# Tuning an antibody against a ribonuclease P protein

The surface in question lies on the protein component of ribonuclease P from a Bacteroidales bacterium. It spans a short helix and the neighbouring strands, with hydrophobic side chains in the middle and charged ones around the rim. The binder covering it was an antibody Fv.

Target: MDFGFPKHEKVCFKKDIDALLESGDVVFRYPLRVLYRNNTGSECHRALFTVPKKSFKRAVVRNLLKRRMREAYRHLKHLLGGEPFCDLMFIYVAKEIKDYGSIFSKMGEILVKIAGSGTKGNDLPAADAAEVL

Starting design: VH: DVQLQESGPSLVKPSQTLSLTCSVTGDSVSDGFWSWIRKFPGNRLEYMGFVFNEERPGYNPSLKSRISITRDTSKNQYYLDLNSVTTEDTATYYCANLDLDYWGQGTLVTVSA VL: DIVLTQSPATLSVTPGNSVSLSCRASQSIDDDLHWYQQKSHESPRLLIKYASTRVSGIPSRFSGSGSGTDFTLSINSVETEDFGMYFCQQSKKTLKTFGGGTKLEIK

Modelled complex:
Amino acid sequence: MDFGFPKHEKVCFKKDIDALLESGDVVFRYPLRVLYRNNTGSECHRALFTVPKKSFKRAVVRNLLKRRMREAYRHLKHLLGGEPFCDLMFIYVAKEIKDYGSIFSKMGEILVKIAGSGTKGNDLPAADAAEVL
Amino acid sequence: DVQLQESGPSLVKPSQTLSLTCSVTGDSVSDGFWSWIRKFPGNRLEYMGFVFNEERPGYNPSLKSRISITRDTSKNQYYLDLNSVTTEDTATYYCANLDLDYWGQGTLVTVSA
Amino acid sequence: DIVLTQSPATLSVTPGNSVSLSCRASQSIDDDLHWYQQKSHESPRLLIKYASTRVSGIPSRFSGSGSGTDFTLSINSVETEDFGMYFCQQSKKTLKTFGGGTKLEIK
């Protein structure tokens, strides 16, 4: 329904990032590693996107990859459903530049998996996520 | 290939700080997650924590009051500091990458008076 | 913390026979379970990742199975170089934990 990615849907406080790093759950689907945890104090899901500097020394490339991840998330975040709301850190782990289609596909698999772990009543099968593409 | 090598003292007195270095070749410590693990006498393994993007460590809660994991990207090294050690901190210490598929050879650190 | 309980603690086997090692998680960890071998004076060696995926270079006699809370490492026709410690490890959480280990020894 809403495919925006407004500021209140972004993880930006140090304590929340530290909580993801120390107590988060992990889902890995190459080229994406995702840390997530429930956020009972928020009214929405929140996301953060990271790309390693060593693998991509030029900022324009890092910004391209971040933009691809954000665009995929904007279109697929509805797969997370409602409560419980979570914080998510998306980490790009490939050494090469993956295209939008492959990032989109793996993002869908990840978000379906995360939605399944949050509540059983809101689970979406991986096949439904692929059809959204 | 990624290679990791631990270095530091083999003997530390109680109440002191245990300080170890991991030297990394074949990859950069400036990216990704870089871990410390220890193995106690009796074969129990404990994940101690990691460093991610210079500013963001993640620590085992049981150690959080005493542990610091940092890195120096210019030397391609990362470090373990464990404060206020006791004899219960005697262990073999390993550095490893995030997925724990590349390990250093390990260094035994004995804490005794 | 996710607790991993390995059984048995010690497993005595005659070379050529097959064995199974158990790892049980205190809560579901999906397939985020990995198996390591550690011989005396060596670092841990990754054998199986994500419950069932054998790492390149690991002999085909090693296999892993399970999901959720119950996992098994199987070794068909144990060879003399297989004796040592075996650990399971979970990556469902950023705080990784290990099982207590199973010692595989010659009968």

All structures and outcomes here came from computational prediction, and real binding may differ. Each mutant was built on the incumbent, the best design up to that point, and compared with it. Antibody residues are labelled VH or VL and numbered sequentially along each chain; residues without a chain label belong to the target.

## 1. VH Phe52Gln

VH Phe52, in CDR-H2, lightly brushed the target's Leu21, Thr50, Met89 and Ile91. Per the prediction, replacing it with glutamine appeared to compromise binding severely. The mutant could not be placed reliably on the target. A polar amide was probably a poor match for this largely greasy patch.

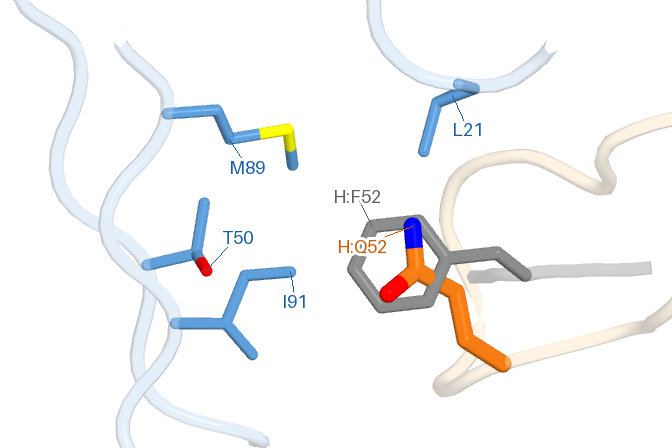
VH Phe52Gln near Leu21, Thr50, Met89 and Ile91, with the old side chain gray, the new one orange and target residues blue. Throughout, dashed lines are the polar contacts of just the one model drawn; some don't hold up in repeat predictions, and the text doesn't count them.

## 2. VL Tyr50Val

VL Tyr50, in CDR-L2, grazed the target's Phe28. Our model suggested that valine here greatly hindered recognition. It made no lasting target contact, perhaps because it was too short to reach the ring.

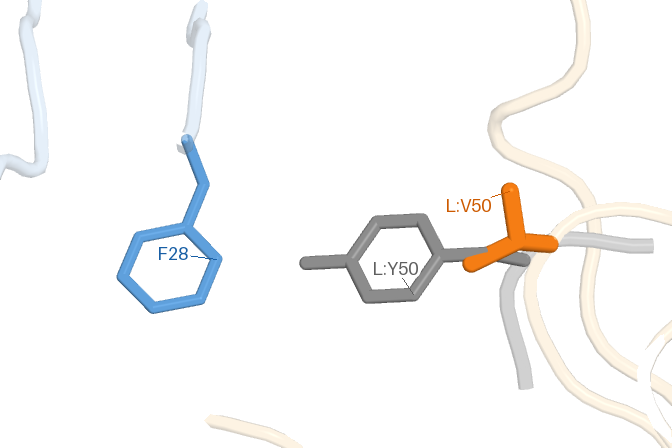
VL Tyr50Val beside the target's Phe28.

## 3. VH Phe52Trp + VH Gly58Pro + VL Tyr50Arg

VH Phe52 skimmed the patch around Leu21, VH Gly58 just reached Glu22, and VL Tyr50 grazed Phe28. The triple mutant was predicted to be a much worse binder than the incumbent. No dependable pose emerged. Tryptophan's bulk, proline's rigidity or arginine's charge could each have been responsible.

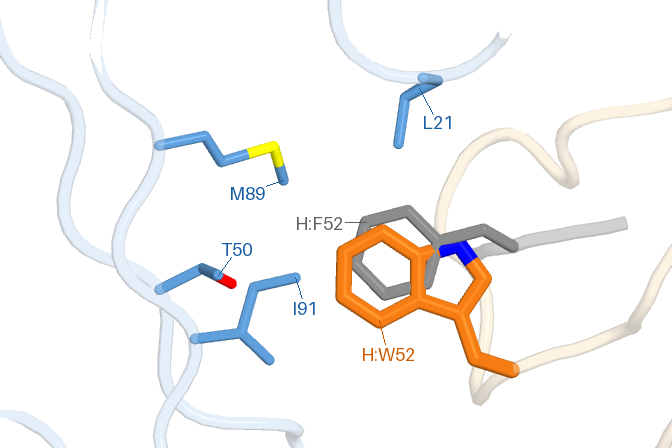
VH Phe52Trp with the target's Leu21, Thr50, Met89 and Ile91.

## 4. VH Asp99Gly + VL Tyr50Phe + VL Ser91Ala

VH Asp99, in CDR-H3, formed a salt bridge with Arg33, while VL Tyr50 and VL Ser91 lay lightly against Phe28 and Val26, respectively. This mutant's modelled grip was far looser than before, and its placement was uncertain. Removing the partner of Arg33 was a plausible cause, but both VL replacements also deleted hydroxyls, and their effects could not be separated.

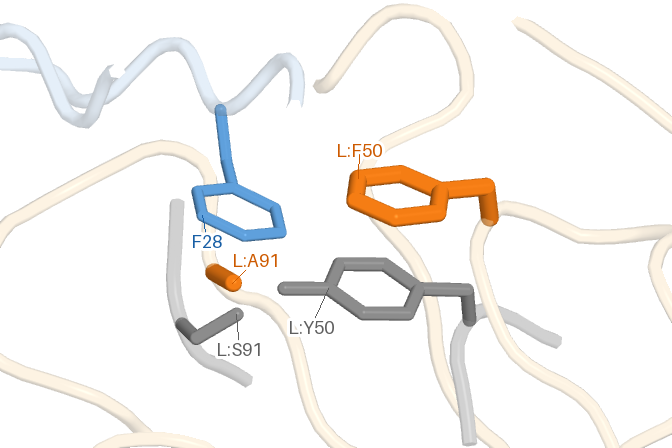
VL Tyr50Phe and VL Ser91Ala, with the target's Phe28.

## 5. VH Asp31Glu

VH Asp31, in CDR-H1, rested against Pro52, Lys53 and Lys54 and hydrogen-bonded to the backbone of Lys53, Lys54 and Ser55. Glutamate appeared to boost predicted binding, and this mutant became the incumbent.

The longer acid kept these contacts except the bond to Ser55. The backbones of VH Glu31 and VH Ser28 also each gained a hydrogen bond to Lys54, which may have seated the loop more securely.

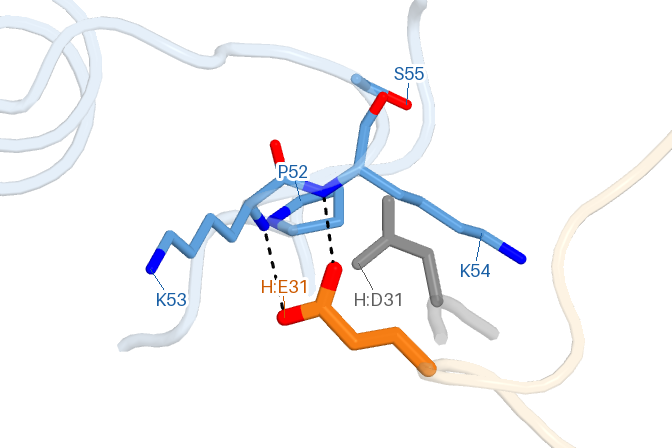
VH Asp31Glu alongside the target's Pro52, Lys53, Lys54 and Ser55.

## 6. VH Arg56Leu

VH Arg56, in CDR-H2, lay against Ile17 and Leu21 on the target's helix. The model suggested that leucine strongly hindered recognition, and it found no convincing pose. Arginine can cover hydrophobic residues with its long stem while keeping its charged tip in water, a combination leucine probably could not imitate.

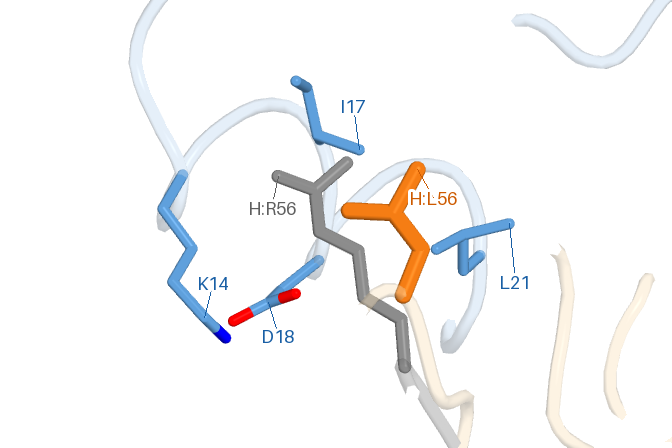
VH Arg56Leu near the target's Lys14, Ile17, Asp18 and Leu21.

## 7. VH Val29Ile

VH Val29, in CDR-H1, had no persistent contact with the target. The isoleucine mutant was computed to be a far worse binder than the incumbent.

Isoleucine stayed off the target too, but VH Glu31 lost its hydrogen bonds with Lys54 and VH Arg56 came away from Leu21. VL Thr94 gained bonds to the backbone of Ser23 and Gly24. The extra methyl group may have disturbed the loop from within.

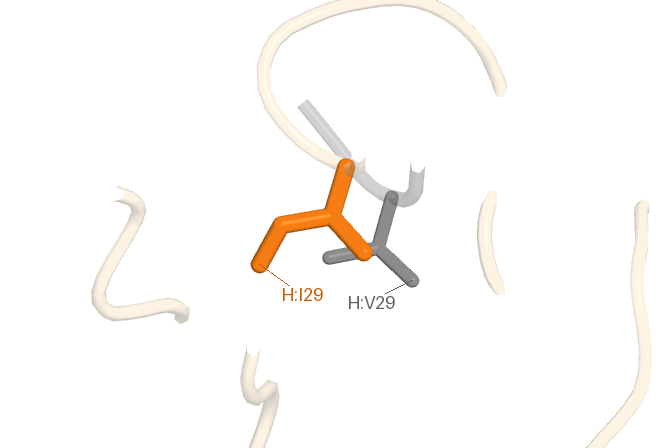
VH Val29Ile, with no target residue close enough to draw.

## 8. VH Glu31Asp + VH Glu54Asp + VL Thr94Val

VH Glu31 held the stretch from Pro52 to Lys54, while VH Glu54 had no regular target contact. VL Thr94, in CDR-L3, hydrogen-bonded to the backbone of Leu21 and Gly24 and nestled against Gly24, Val26 and Leu35. The mutant's predicted grip was tighter than before, so all three replacements were carried forward.

The restored VH Asp31 still bonded to the backbone of Lys53 and Lys54, and VH Asp54 stayed clear of the target. VL Val94 traded the bond to Leu21 for hydrophobic contact with it, keeping the main-chain bond to Gly24. No single replacement could be credited.

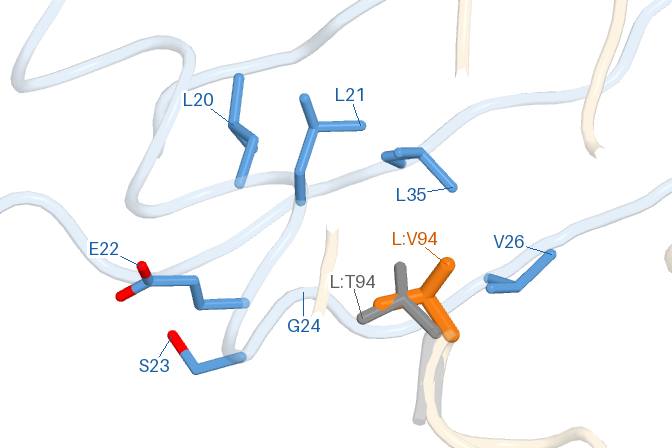
VL Thr94Val among the target's Leu20 to Gly24, Val26 and Leu35.

## 9. VH Leu100Glu

VH Leu100, in CDR-H3, made no sustained contact with the target. Per the model, glutamate appeared to improve binding, and this mutant took over as incumbent.

The new side chain did not engage the target either. However, VH Asp99 took over from VH Leu98 in leaning against Arg33, and VL Val94 reached Val26. A small loop adjustment, or added negative charge near a basic target, might have helped; direct contacts did not explain the gain.

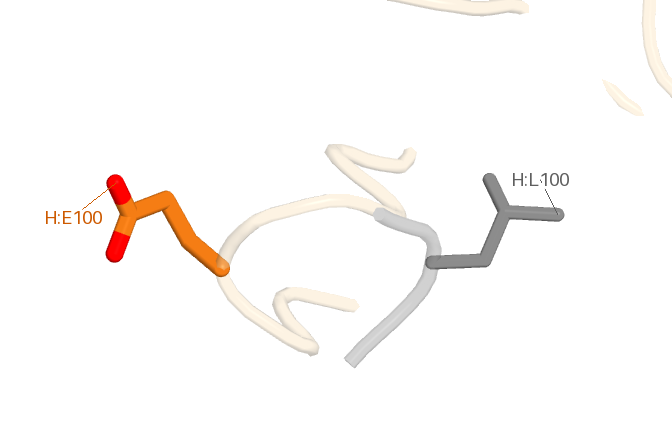
VH Leu100Glu, with the old binder laid onto the new pose and no target residue close enough to draw.

## 10. VH Asp27Glu + VH Phe33Ile + VL Val94Thr

VH Asp27 formed a salt bridge with Lys54, VH Phe33 covered Leu21, Leu35 and Ile91, and VL Val94 sat among Leu21, Gly24, Val26 and Leu35. Our model suggested that the three replacements together badly hindered recognition.

VH Glu27 kept the salt bridge and VL Thr94 the bond to Gly24, but VH Ile33 lost steady contact with the target. VH Ser28 also let go of Lys54, and VH Asp99 no longer leaned on Arg33. Short, branched isoleucine may have fitted the hydrophobic centre poorly, though it was not tested alone.

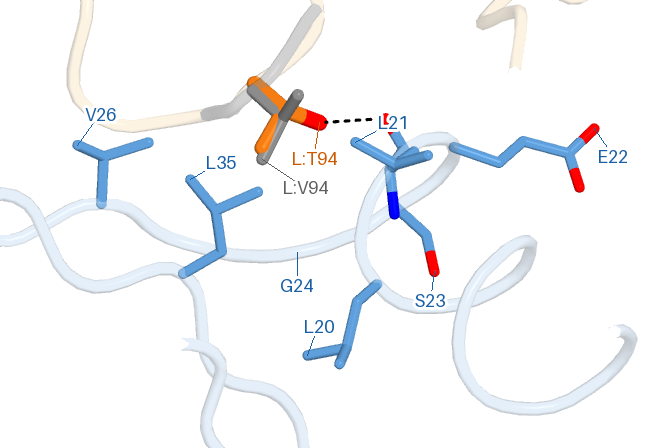
VL Val94Thr with the target's Leu20 to Gly24, Val26 and Leu35.

## 11. VL Val94Thr

Here the threonine came alone, replacing the valine that touched Leu21, Gly24, Val26 and Leu35. The mutant was predicted to be about as good a binder as the incumbent, which stayed in place.

Threonine kept the main-chain bond to Gly24 and the contact with Leu21. New hydrogen bonds to the backbone of Leu20 and Gly24 apparently offset its reduced packing. This pointed to the VH replacements as the likelier trouble in mutant 10.

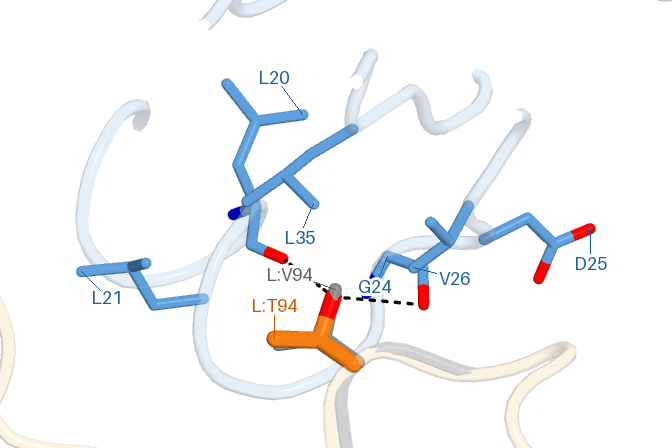
VL Val94Thr near the target's Leu20, Leu21, Gly24, Asp25, Val26 and Leu35.

## 12. VL Val94Leu

Besides filling its hydrophobic niche, VL Val94 shared a main-chain hydrogen bond with Gly24. With leucine, the computed grip was looser than before.

Leucine still touched Leu21, Val26 and Leu35, but lost Gly24 and its hydrogen bond. The longer side chain may have pushed the two backbones apart.

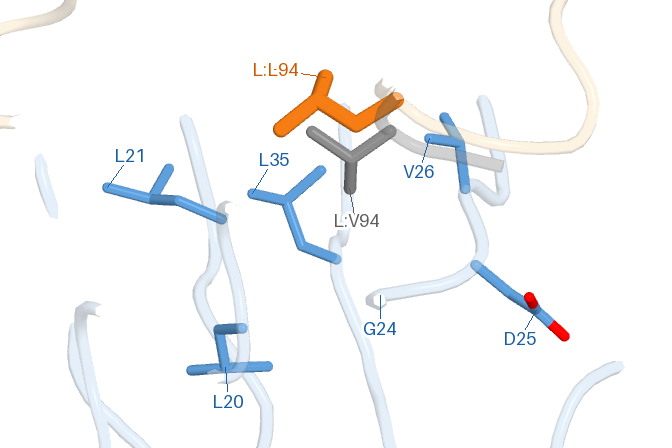
VL Val94Leu near the target's Leu20, Leu21, Gly24, Asp25, Val26 and Leu35.

## 13. VH Ser28Lys + VL Tyr50Arg + VL Val94Ile

In the incumbent, VH Ser28 touched and hydrogen-bonded to Lys54, VL Tyr50 rested on Phe28, and VL Val94 occupied the niche by Gly24. Per the prediction, the combination appeared to compromise binding.

VH Lys28 and VL Ile94 preserved their predecessors' contacts. VL Arg50 gave up Phe28 and sat close to the target's Arg29. That repulsion was a plausible cause, although the replacements were not separated.

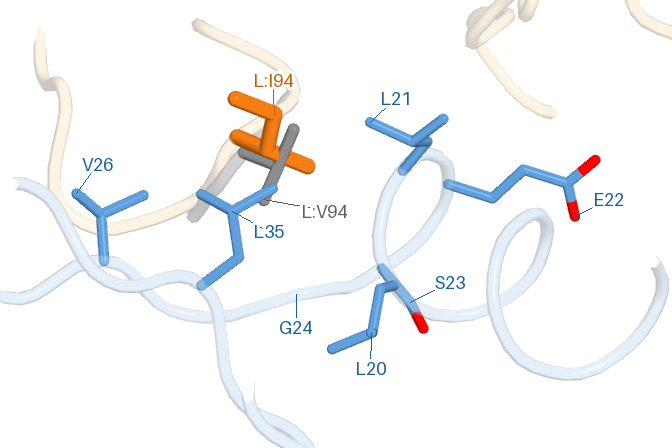
VL Val94Ile among the target's Leu20 to Gly24, Val26 and Leu35.

## 14. VL Leu95Met

VL Leu95, in CDR-L3, lay against Glu22. The model suggested that methionine had little effect on recognition, and the incumbent was retained. Methionine only brushed Leu21 and Glu22, so close packing here seemed to matter little.

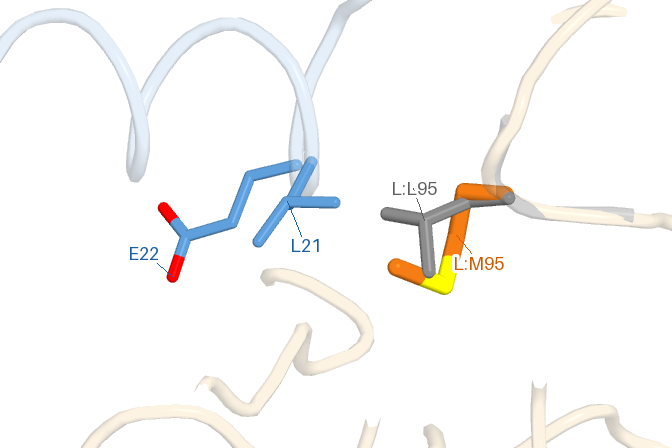
VL Leu95Met beside the target's Leu21 and Glu22.

## 15. VH Phe50Pro

VH Phe50, in CDR-H2, pressed against Leu21. The proline mutant was predicted to be a far worse binder than the incumbent, and had no reliable pose. Proline removed both the aromatic ring and a backbone hydrogen-bond donor, so it may have damaged the antibody's local structure as well as the contact.

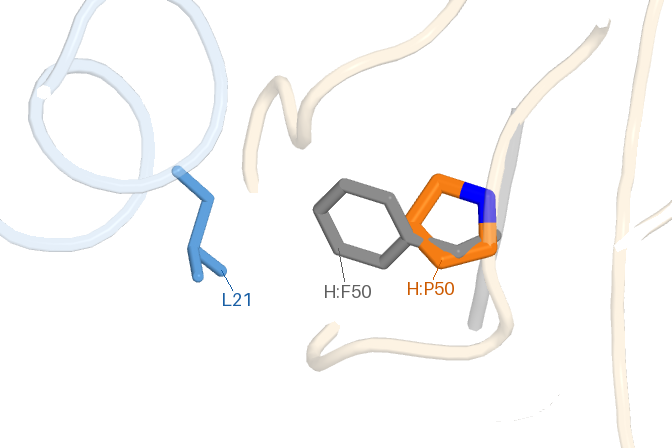
VH Phe50Pro by the target's Leu21, with the mutant laid onto the earlier design's pose.

## 16. VH Phe33Met

VH Phe33, in CDR-H1, covered Leu21, Leu35 and Ile91. With methionine, the modelled grip was about the same as before, and the incumbent stood. Methionine only grazed Leu21 and Leu35, suggesting that a flexible hydrophobic chain could suffice without an aromatic ring.

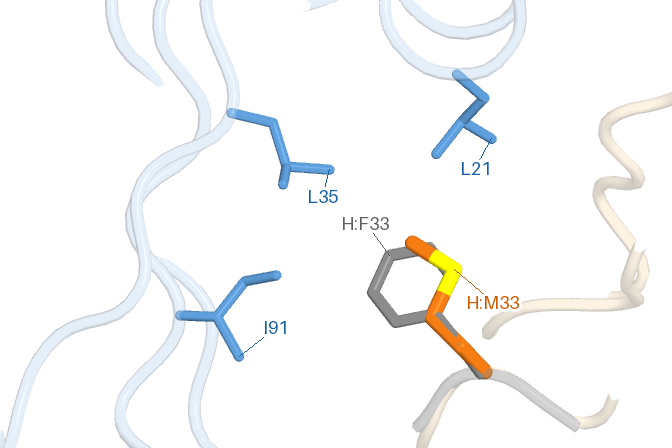
VH Phe33Met with the target's Leu21, Leu35 and Ile91.

## What this target wants from a binder

The best design was mutant 9, which differed from the start by VH Glu54Asp + VH Leu100Glu + VL Thr94Val. It had a confidently modelled interface and was predicted to bind far better than the starting design.

Final design: VH: DVQLQESGPSLVKPSQTLSLTCSVTGDSVSDGFWSWIRKFPGNRLEYMGFVFNDERPGYNPSLKSRISITRDTSKNQYYLDLNSVTTEDTATYYCANLDEDYWGQGTLVTVSA VL: DIVLTQSPATLSVTPGNSVSLSCRASQSIDDDLHWYQQKSHESPRLLIKYASTRVSGIPSRFSGSGSGTDFTLSINSVETEDFGMYFCQQSKKVLKTFGGGTKLEIK

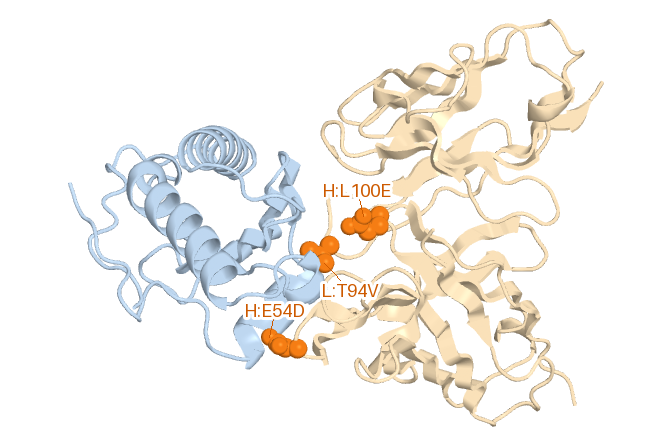
The final complex, with the target pale blue, the binder pale orange and side chains that differ from the start as orange spheres.

The predictions favored hydrophobic cover for Leu21 and the neighbouring Leu35, Met89 and Ile91. That meant phenylalanine at VH 50 and 52, phenylalanine or methionine at VH 33, and the long stem of VH Arg56. At VL 94 they favored compact valine or threonine, which preserved the main-chain bond to Gly24, and at VL 50 a tyrosine against Phe28.

Around the rim, the favored design matched charges: VH Asp27 with Lys54, VH Asp99 with Arg33, VL Asp30 with Lys113, VH Lys64 with Glu22 and VL Lys93 with Asp25. Either acid at VH 31 could hold the backbone of Lys53 and Lys54, and glutamate was preferred to leucine at VH 100.

The predictions argued against glutamine at VH 52, proline at VH 50, leucine at VH 56 or VL 94, valine at VL 50 and, less certainly, a positive charge near Arg29. They also favored leaving VH Val29 alone, even though it made no steady contact with the target.